# Designing a minibinder against hemerythrin

The target was hemerythrin from Oceanospirillales, possibly a single domain of the protein.

Target sequence: MSVTETATDAAAADVLEAHNQPVLGHAIIDRDHAEATELLERLKTAEGSEFVTLFCELDDHLNAHFKRENTLMTLFSYPQQDEHSADHTRVLGDMARFRQRAEQGRIRFAKAYVSDQLPGWLGLHISTMDAALVRYVNEKS

Starting binder sequence: SERAIERVALLPDPGLQKELFKALKEYEESEDESFTFNDLLKKLKKIAKKYGIDDFTRADYRLAVYEYISGGSEALETAVDYYERYERILKAN

Predicted complex (target, then binder):
């Protein structure tokens, strides 16, 4: 499946709806959001080395997901690309700082970030910036 | 915005930053699961109050953590730079 695909993904939609997250109507983006949501849910109860493994998986996933969105924005000459990409860069910077410490066994602040800040940011980013991007892409497709 | 301005004002006091970073380091390195996040927040509030800050919040906590994990001496130097820039912005407006 390519980043330009606009089809729906029924399995991703089920996951997103179960977690009160929007289904945007782009199969690749919705799958990425569903996977991030499931990883975040698992992180809430993870401890020790399992937390580190899952946090690194989430960081890898967000990096890959944001690359797909950035590629999509470039491909469609998305007018709000600069603001959207800056939001990605800020979160990835935060993730990288927590990951570096988590890989050294220092997870207490990463746990607080995952429980206190990241879920709210993800929900807002999806429902505002990603929703606008997918609408724009669907109109051009 | 308003929180960012308040946080910048907190950071220019090297004694405050040093005590906050010490508490954050103790929490992060502690293996004592009975030392909870809420215990840490209470400790940070007591430190801030000692420096005349009665309204230390979760936003202040988040900023202090970001500066702490950005590398100690670099975090302190970065915070001073932000304070100087923010003062210039406030005076210009």
């Amino acid at each position: 499946m390519s980043v330009t695909e606009t089809a729906t993904d029924a399995a991703a939609a089920d996951v997103l709806e179960a977690h009160n997250q929007p289904v945007l109507g782009h199969a690749i983006i919705d799958r990425d959001h569903a996977e991030a949501t499931e990883l975040l849910e698992r992180l809430k109860t993870a401890e020790g080395s399992e937390f580190v493994t899952l946090f690194c998986e989430l960081d890898d996933h967000l990096n890959a997901h944001f690359k797909r969105e950035n590629t999509l924005m470039t491909l469609f000459s998305y007018p709000q690309q600069d603001e959207h990409s800056a939001d990605h860069t800020r979160v990835l910077g935060d993730m990288a700082r927590f990951r570096q410490r988590a890989e050294q066994g220092r997870i207490r602040f990463a746990k607080a970030y995952v429980s206190d800040q990241l879920p709210g940011w993800l929900g807002l980013h999806i429902s505002t910036m990603d929703a606008a991007l997918v609408r724009y892409v669907n109109e051009k497709s | 915005s308003e929180r960012a301005i308040e946080r910048v004002a907190l950071l220019p006091d090297p004694g405050l930053q040093k005590e906050l970073f010490k508490a954050l380091k103790e929490y992060e390195e502690s293996e004592d699961e009975s030392f909870t996040f809420n215990d840490l927040l209470k400790k940070l509030k007591k430190i801030a109050k000692k420096y005349g800050i009665d309204d230390f919040t979760r936003a202040d906590y988040r900023l202090a953590v970001y500066e702490y994990i950005s590398g100690g001496s670099e975090a302190l130097e970065t915070a001073v730079d932000y304070y100087e820039r923010y003062e210039r912005i406030l005076k210009a407006n």

All structures here were modelled, and every binding outcome is a prediction drawn from those models rather than a measurement.

## The binder's helices and the target's Asp116 and Arg101

The first design changed Tyr82 to Asn in binder helix 5, where the tyrosine had no steady contact with the target. Predicted affinity increased, and this became the baseline. Asn82 made no steady contact either, but elsewhere the binder's Asp32, Arg58 and Tyr61 engaged the target's Arg108, Asp116 and Gln117, respectively, while Ile69 left the target's Arg97. The effect was probably indirect, with the smaller side chain letting the binder settle differently.

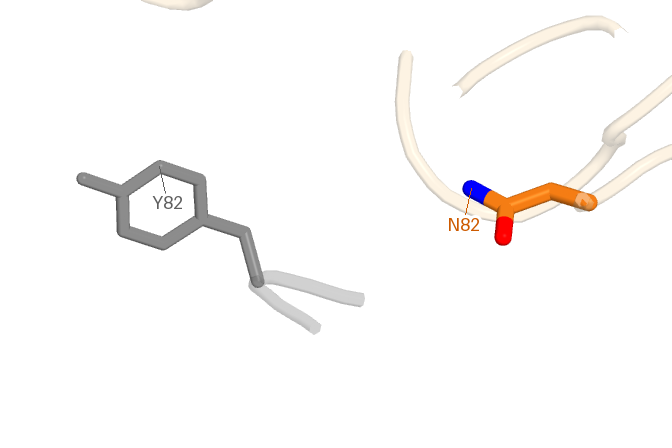
Tyr82 to Asn, with the old binder laid onto the new pose and no target residue near enough to draw; close-ups show old side chains in gray, new ones in orange and target residues in blue. In every panel, a dashed line is a polar contact in that particular model; the text counts only contacts that most of the models share.

The next design combined Arg62 to Trp in helix 4 with Ile89 to Val in helix 5. Arg62 had lain against the target's like-charged Arg90, and Ile89 had no regular partner. The pair was predicted to stabilize the complex, and both were kept. The pose shifted, with Trp62 packing against the target's Phe98, Ala112, Tyr113, Asp116 and Gln117 and hydrogen-bonding to Asp116. Val89 met the target's Gln117, Gly120 and Trp121, and the binder's Arg58 and Glu74 formed salt bridges to Asp116 and Arg97, respectively. Trading a repulsive charge for a broad ring on a partly aromatic surface plausibly helped, although neither mutation was tested alone.

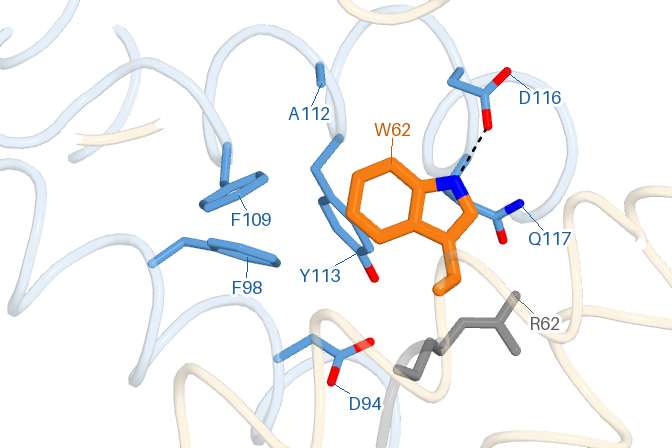
Arg62 to Trp, with the target's Asp94, Phe98, Phe109, Ala112, Tyr113, Asp116 and Gln117.

Glu28 to Lys, Phe37 to Leu, Ile69 to Val and Glu74 to Gln were then made together. Glu28, in helix 2, had formed salt bridges with the target's Arg101 and Arg106 and touched Phe109, while Phe37, in helix 3, rested on the target's Ala112 and Asp116. Ile69 had lain against the target's Arg97, Phe98 and Arg101, and the loop residue Glu74 paired with Arg97. This design was predicted to bind far more weakly, so the baseline stood. It could not be placed reliably on the target, leaving no new contacts to interpret. A lysine facing the target's arginines was a reasonable suspect, but any of the mutations could have contributed.

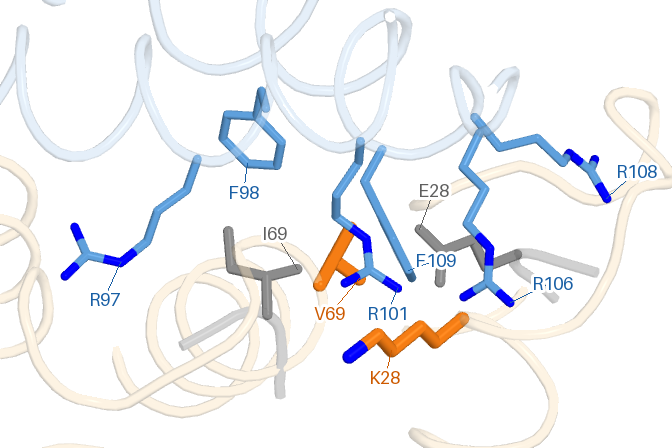
Glu28 to Lys and Ile69 to Val, laid onto the earlier pose beside the target's Arg97, Phe98, Arg101, Arg106, Arg108 and Phe109.

## Binder helix 5 along the target's Arg90 and Asp94

Tyr86 to Arg replaced a binder side chain that had hydrogen-bonded to the target's Asp94. The mutation was predicted to be harmless but no help, and was not retained. Arg86 found no steady partner, and salt bridges from the binder's Glu28 to Arg106 and Glu74 to Arg97 lapsed. Meanwhile, the binder's Tyr66 gained packing on the target's Asp94 and Phe98, and Phe37 moved from Asp116 to Phe109. These exchanges may have roughly cancelled.

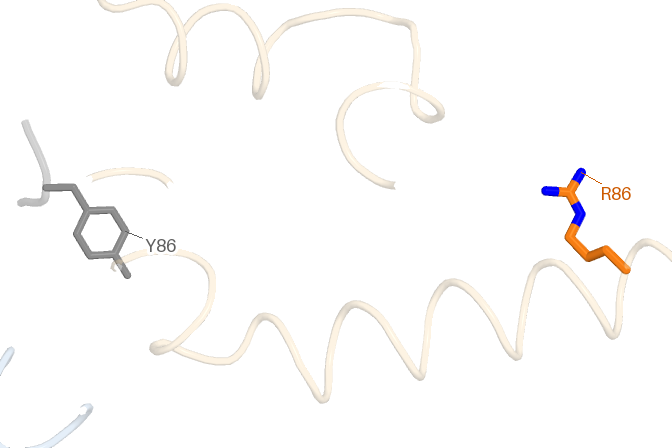
Tyr86 to Arg, with the old binder laid onto the new pose and no target residue within drawing distance.

Asp81 to Tyr altered a residue that had leaned on the target's Arg90 and formed a salt bridge with it. Predicted affinity decreased, and the baseline kept its aspartate. Tyr81 still packed against Arg90 and made a hydrogen bond to it, but the binder's Phe37 lost the target's Ala112 and Asp116, and Glu28 lost its bridge to Arg106. Accommodating the bulky ring may have loosened distant parts of the interface.

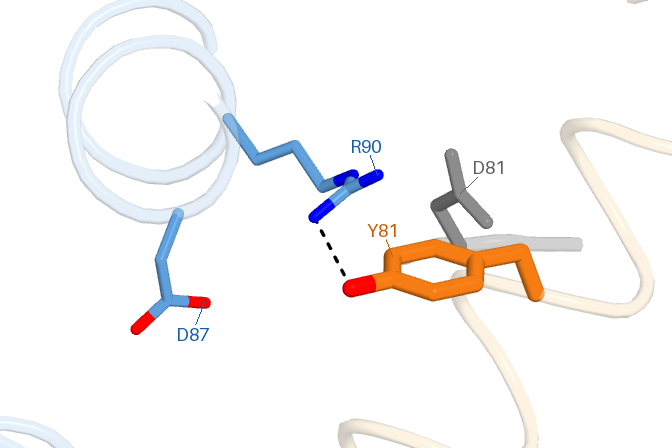
Asp81 to Tyr, beside the target's Asp87 and Arg90.

One helical turn along came Arg85 to Met. The arginine had packed on the target's Arg90, Val91 and Trp121, bridged to Asp94, and hydrogen-bonded to Tyr113 and the Arg90 backbone. The resulting design was predicted to bind more tightly and became the baseline. Met85 preserved the packing without the polar bonds. The binder's Tyr86 gained packing on the target's Asp94 and Gln117, and Tyr66 on Arg97, although Asp81 lost its bridge to Arg90. Methionine probably suited this partly hydrophobic site because it offered a long, flexible chain without the cost of burying a charge beside Arg90.

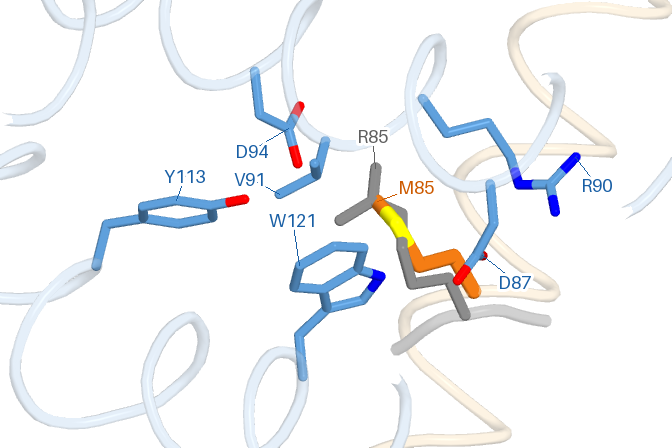
Arg85 to Met, among the target's Asp87, Arg90, Val91, Asp94, Tyr113 and Trp121.

## Around the target's Phe98 and Phe109

The following design carried Ile5 to Lys and Pro12 to Leu in helix 1, Leu41 to Phe in helix 3, and Ile69 to Ala in helix 4. Only Ile69 had touched the target consistently, at Arg97, Phe98 and Arg101. Together they were predicted to be helpful, and all entered the baseline. Ala69 merely grazed those partners, and the other new residues stayed off the interface. However, the binder's Phe37 and Leu40 now packed on the target's Phe109, and Ser30 made a backbone hydrogen bond to Arg108. A smaller residue at 69 or adjustments within the binder's fold might have improved the seating, but their contributions could not be separated.

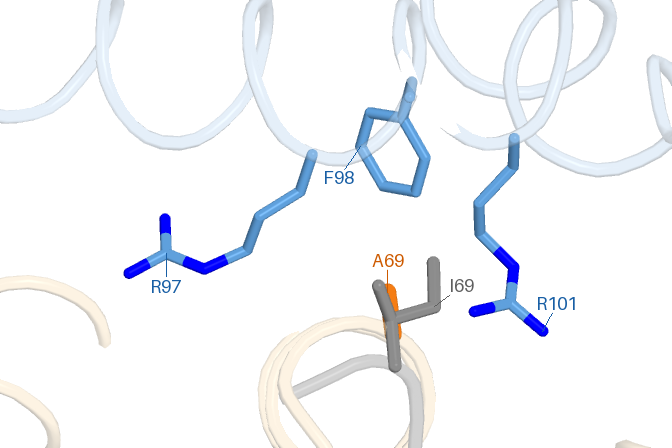
Ile69 to Ala, opposite the target's Arg97, Phe98 and Arg101.

Another design combined Glu28 to Tyr, Phe35 to Gln, Glu74 to Lys and Arg88 to Leu. Glu28 had bridged to the target's Arg101 and packed on Arg106 and Phe109, and the backbone of Phe35 had bonded to Arg108. Glu74 had paired with the target's Arg97, and Arg88 with Asp87, close to the like-charged Arg90. Predicted affinity decreased sharply, and the set was discarded. Tyr28 packed on the target's Arg108 and Phe109 without replacing the salt bridge, Lys74 faced Arg97's positive charge, and Gln35 and Leu88 only brushed Arg108 and Leu124, respectively. The binder's Leu24 and Tyr27 also came off Phe109, and Ser30 lost its bond to Arg108. Poorer charge matching and the disrupted Phe109 patch probably both mattered.

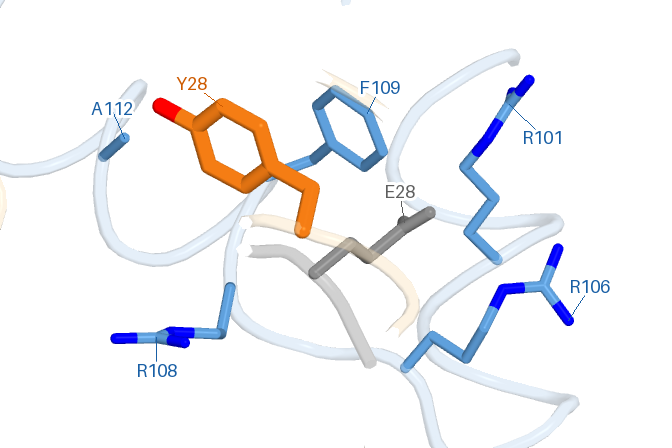
Glu28 to Tyr, with the target's Arg101, Arg106, Arg108, Phe109 and Ala112.

Leu24 to Lys changed a single helix 2 residue that had rested against the target's Phe109. It was predicted to destabilize the complex severely and was not carried forward. The pose shifted, and Lys24 held no steady contact. A charged side chain was presumably a poor cover for the phenyl ring, especially with target arginines nearby.

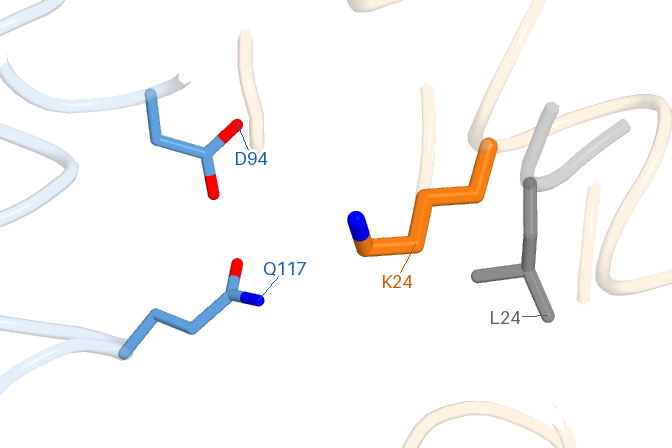
Leu24 to Lys, with the old binder laid onto the new pose and the target's Asp94 and Gln117 drawn.

Next came Phe37 to Tyr, Trp62 to Ala, Ala75 to Ser and Asn82 to Tyr. Phe37 had packed on the target's Phe109, Ala112 and Asp116, and Trp62 had spanned the surface from Phe98 to Gln117. Ala75, in a loop, had no steady partner, while Asn82 by now hydrogen-bonded to the target's Asp94. The combination was predicted to be harmful, leaving the baseline in place. Tyr37 and Ala62 scarcely reached the target, Ser75 stayed clear, and the binder's Arg58 lost its bridge to Asp116. Tyr82 packed on the target's Arg90 and Asp94 and bonded to Arg97 and the Arg90 backbone. Those gains seemingly could not offset the lost aromatic packing, though no single mutation could be blamed.

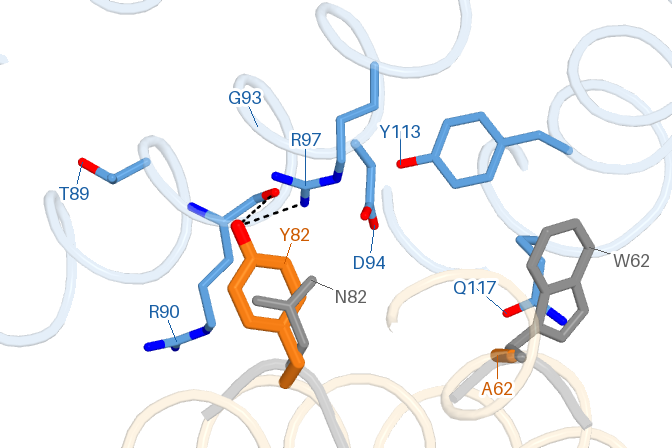
Trp62 to Ala and Asn82 to Tyr, with the target's Thr89, Arg90, Gly93, Asp94, Arg97, Tyr113 and Gln117.

## The polar rim and binder helix 4

Asn93 to Gln lengthened the binder's last residue, which had made no lasting contact. Predicted affinity was essentially unchanged, and the mutation was not kept. Gln93 only skimmed the target's Asp116, as might be expected of a mobile chain end.

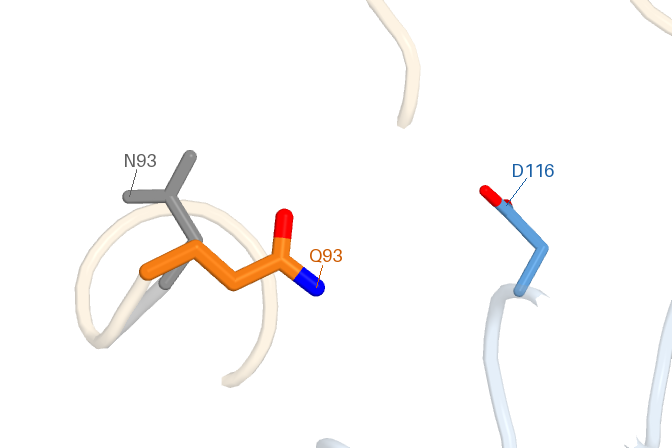
Asn93 to Gln, near the target's Asp116.

Glu74 to Leu replaced the loop residue that paired with the target's Arg97. This was predicted to be harmless, without improving on the baseline, which was retained. Leu74 had no steady contact, suggesting that the salt bridge had contributed little. It also made simple loss of that bridge an unlikely explanation for the earlier declines involving Glu74.

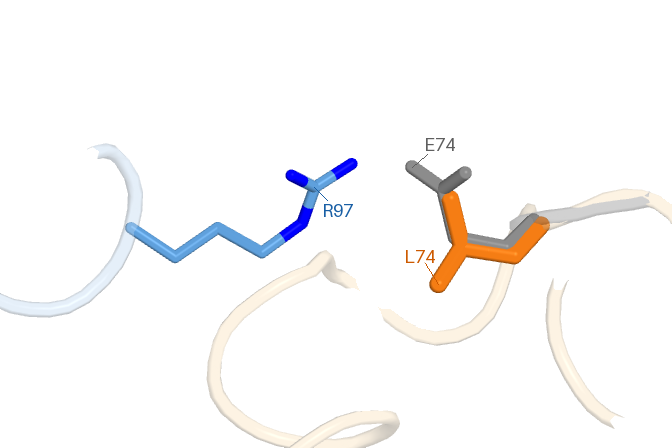
Glu74 to Leu, across from the target's Arg97.

Asn82 to Asp changed the amide that hydrogen-bonded to the target's Asp94 into an acid. The design was predicted to bind more weakly and was set aside. Asp82 made only glancing contact with the target's Arg90. The binder's Phe37 and Arg58 also lost the target's Asp116, and Trp62 lost Phe98. Since the side chains are nearly the same size, repulsion from Asp94 was the likeliest cause.

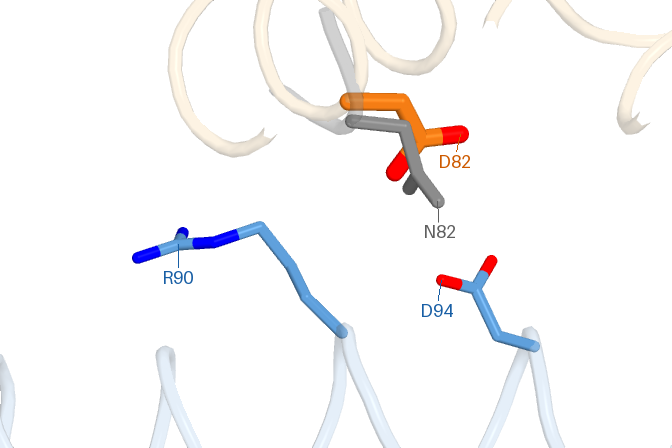
Asn82 to Asp, with the target's Arg90 and Asp94.

In helix 4, Val65 to His replaced a residue nestled against the target's Phe98 and Phe109. Predicted affinity decreased, so valine stayed. His65 touched both rings, and the binder's Glu28 and Ala69 gained packing on Arg101 and Arg97, respectively. However, the binder's Phe37 and Leu40 came away from Phe109. The larger, more polar imidazole probably crowded this hydrophobic cluster.

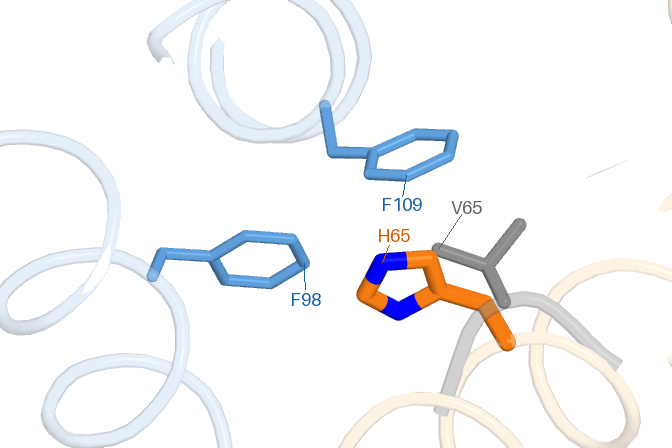
Val65 to His, against the target's Phe98 and Phe109.

Arg58 to Lys, in the same helix, shortened the side chain that bridged to the target's Asp116. It was predicted to leave the complex about as stable as before, and was not adopted. Lys58 had no steady partner, and the binder's Ser30 and Phe37 lost contact with the target's Arg108 and Asp116, respectively. This salt bridge too seemed dispensable, perhaps because water competes well for such charges.

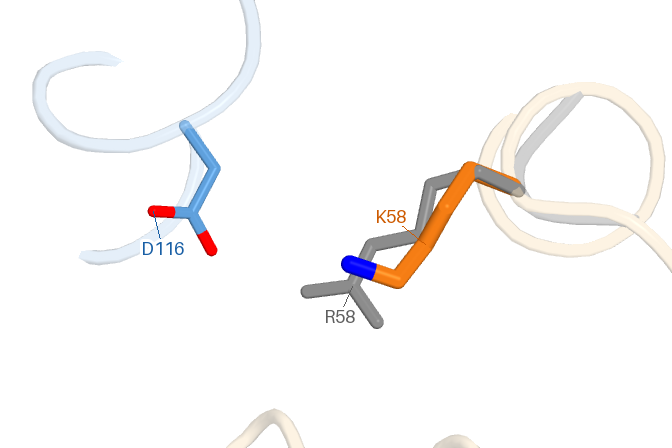
Arg58 to Lys, near the target's Asp116.

Tyr66 to Met exchanged a ring that had both packed on and hydrogen-bonded to the target's Arg97. The mutation was predicted to be neutral, and the baseline remained. Met66 packed on the target's Asp94, Arg97 and Phe98, and the backbone of the binder's Ala69 bonded to Arg101, while Asn82 lost Asp94 and Phe37 lost Asp116. Broader packing may have compensated for the missing hydrogen bonds.

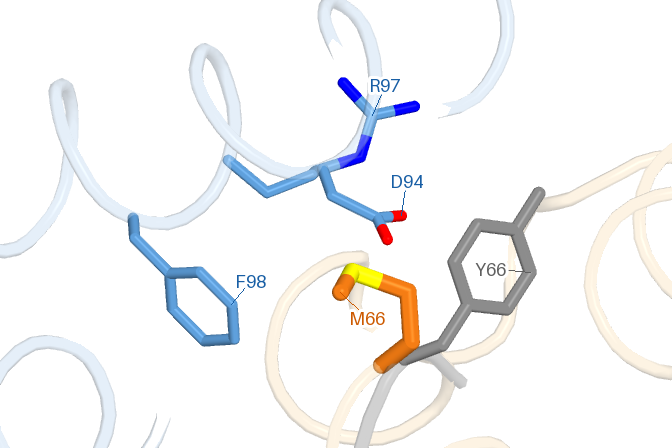
Tyr66 to Met, with the target's Asp94, Arg97 and Phe98.

## The interface as a whole

The best design was the baseline established by the seventh design. It carried Ile5 to Lys, Pro12 to Leu, Leu41 to Phe, Arg62 to Trp, Ile69 to Ala, Tyr82 to Asn, Arg85 to Met and Ile89 to Val. It was predicted to bind far more tightly than the starting binder, with a confidently modelled interface.

Final binder sequence: SERAKERVALLLDPGLQKELFKALKEYEESEDESFTFNDLFKKLKKIAKKYGIDDFTRADYWLAVYEYASGGSEALETAVDNYEMYERVLKAN

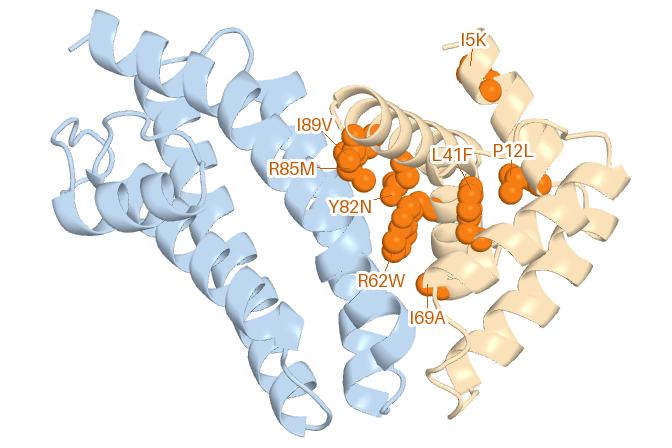
The final complex, with the target in pale blue, the binder in pale orange and side chains that differ from the start as orange spheres.

The predictions favored hydrophobic cover for the target's Phe109 and Phe98, supplied by the binder's Leu24, Tyr27, Phe37, Leu40, Trp62, Val65 and Tyr68. Single mutations most clearly supported a nonpolar residue at 24 and a compact one at 65, while a large aromatic at 62 was supported only in combinations. Against the target's Trp121, the models preferred uncharged methionine at binder position 85, with Val89 packing alongside.

Among the binder's polar positions, the predictions favored a small neutral amide at 82 near the target's Asp94, and aspartate over tyrosine at 81 near Arg90. An acid at 28 facing the target's Arg101 also looked worth keeping, though it was never tested alone. Binder positions 58, 66, 74, 86 and 93 tolerated the single substitutions tried. The changes to avoid, on these predictions, were charge or polar bulk in the Phe109 cluster, an acid beside the target's Asp94 and, less certainly, positive side chains facing its arginines.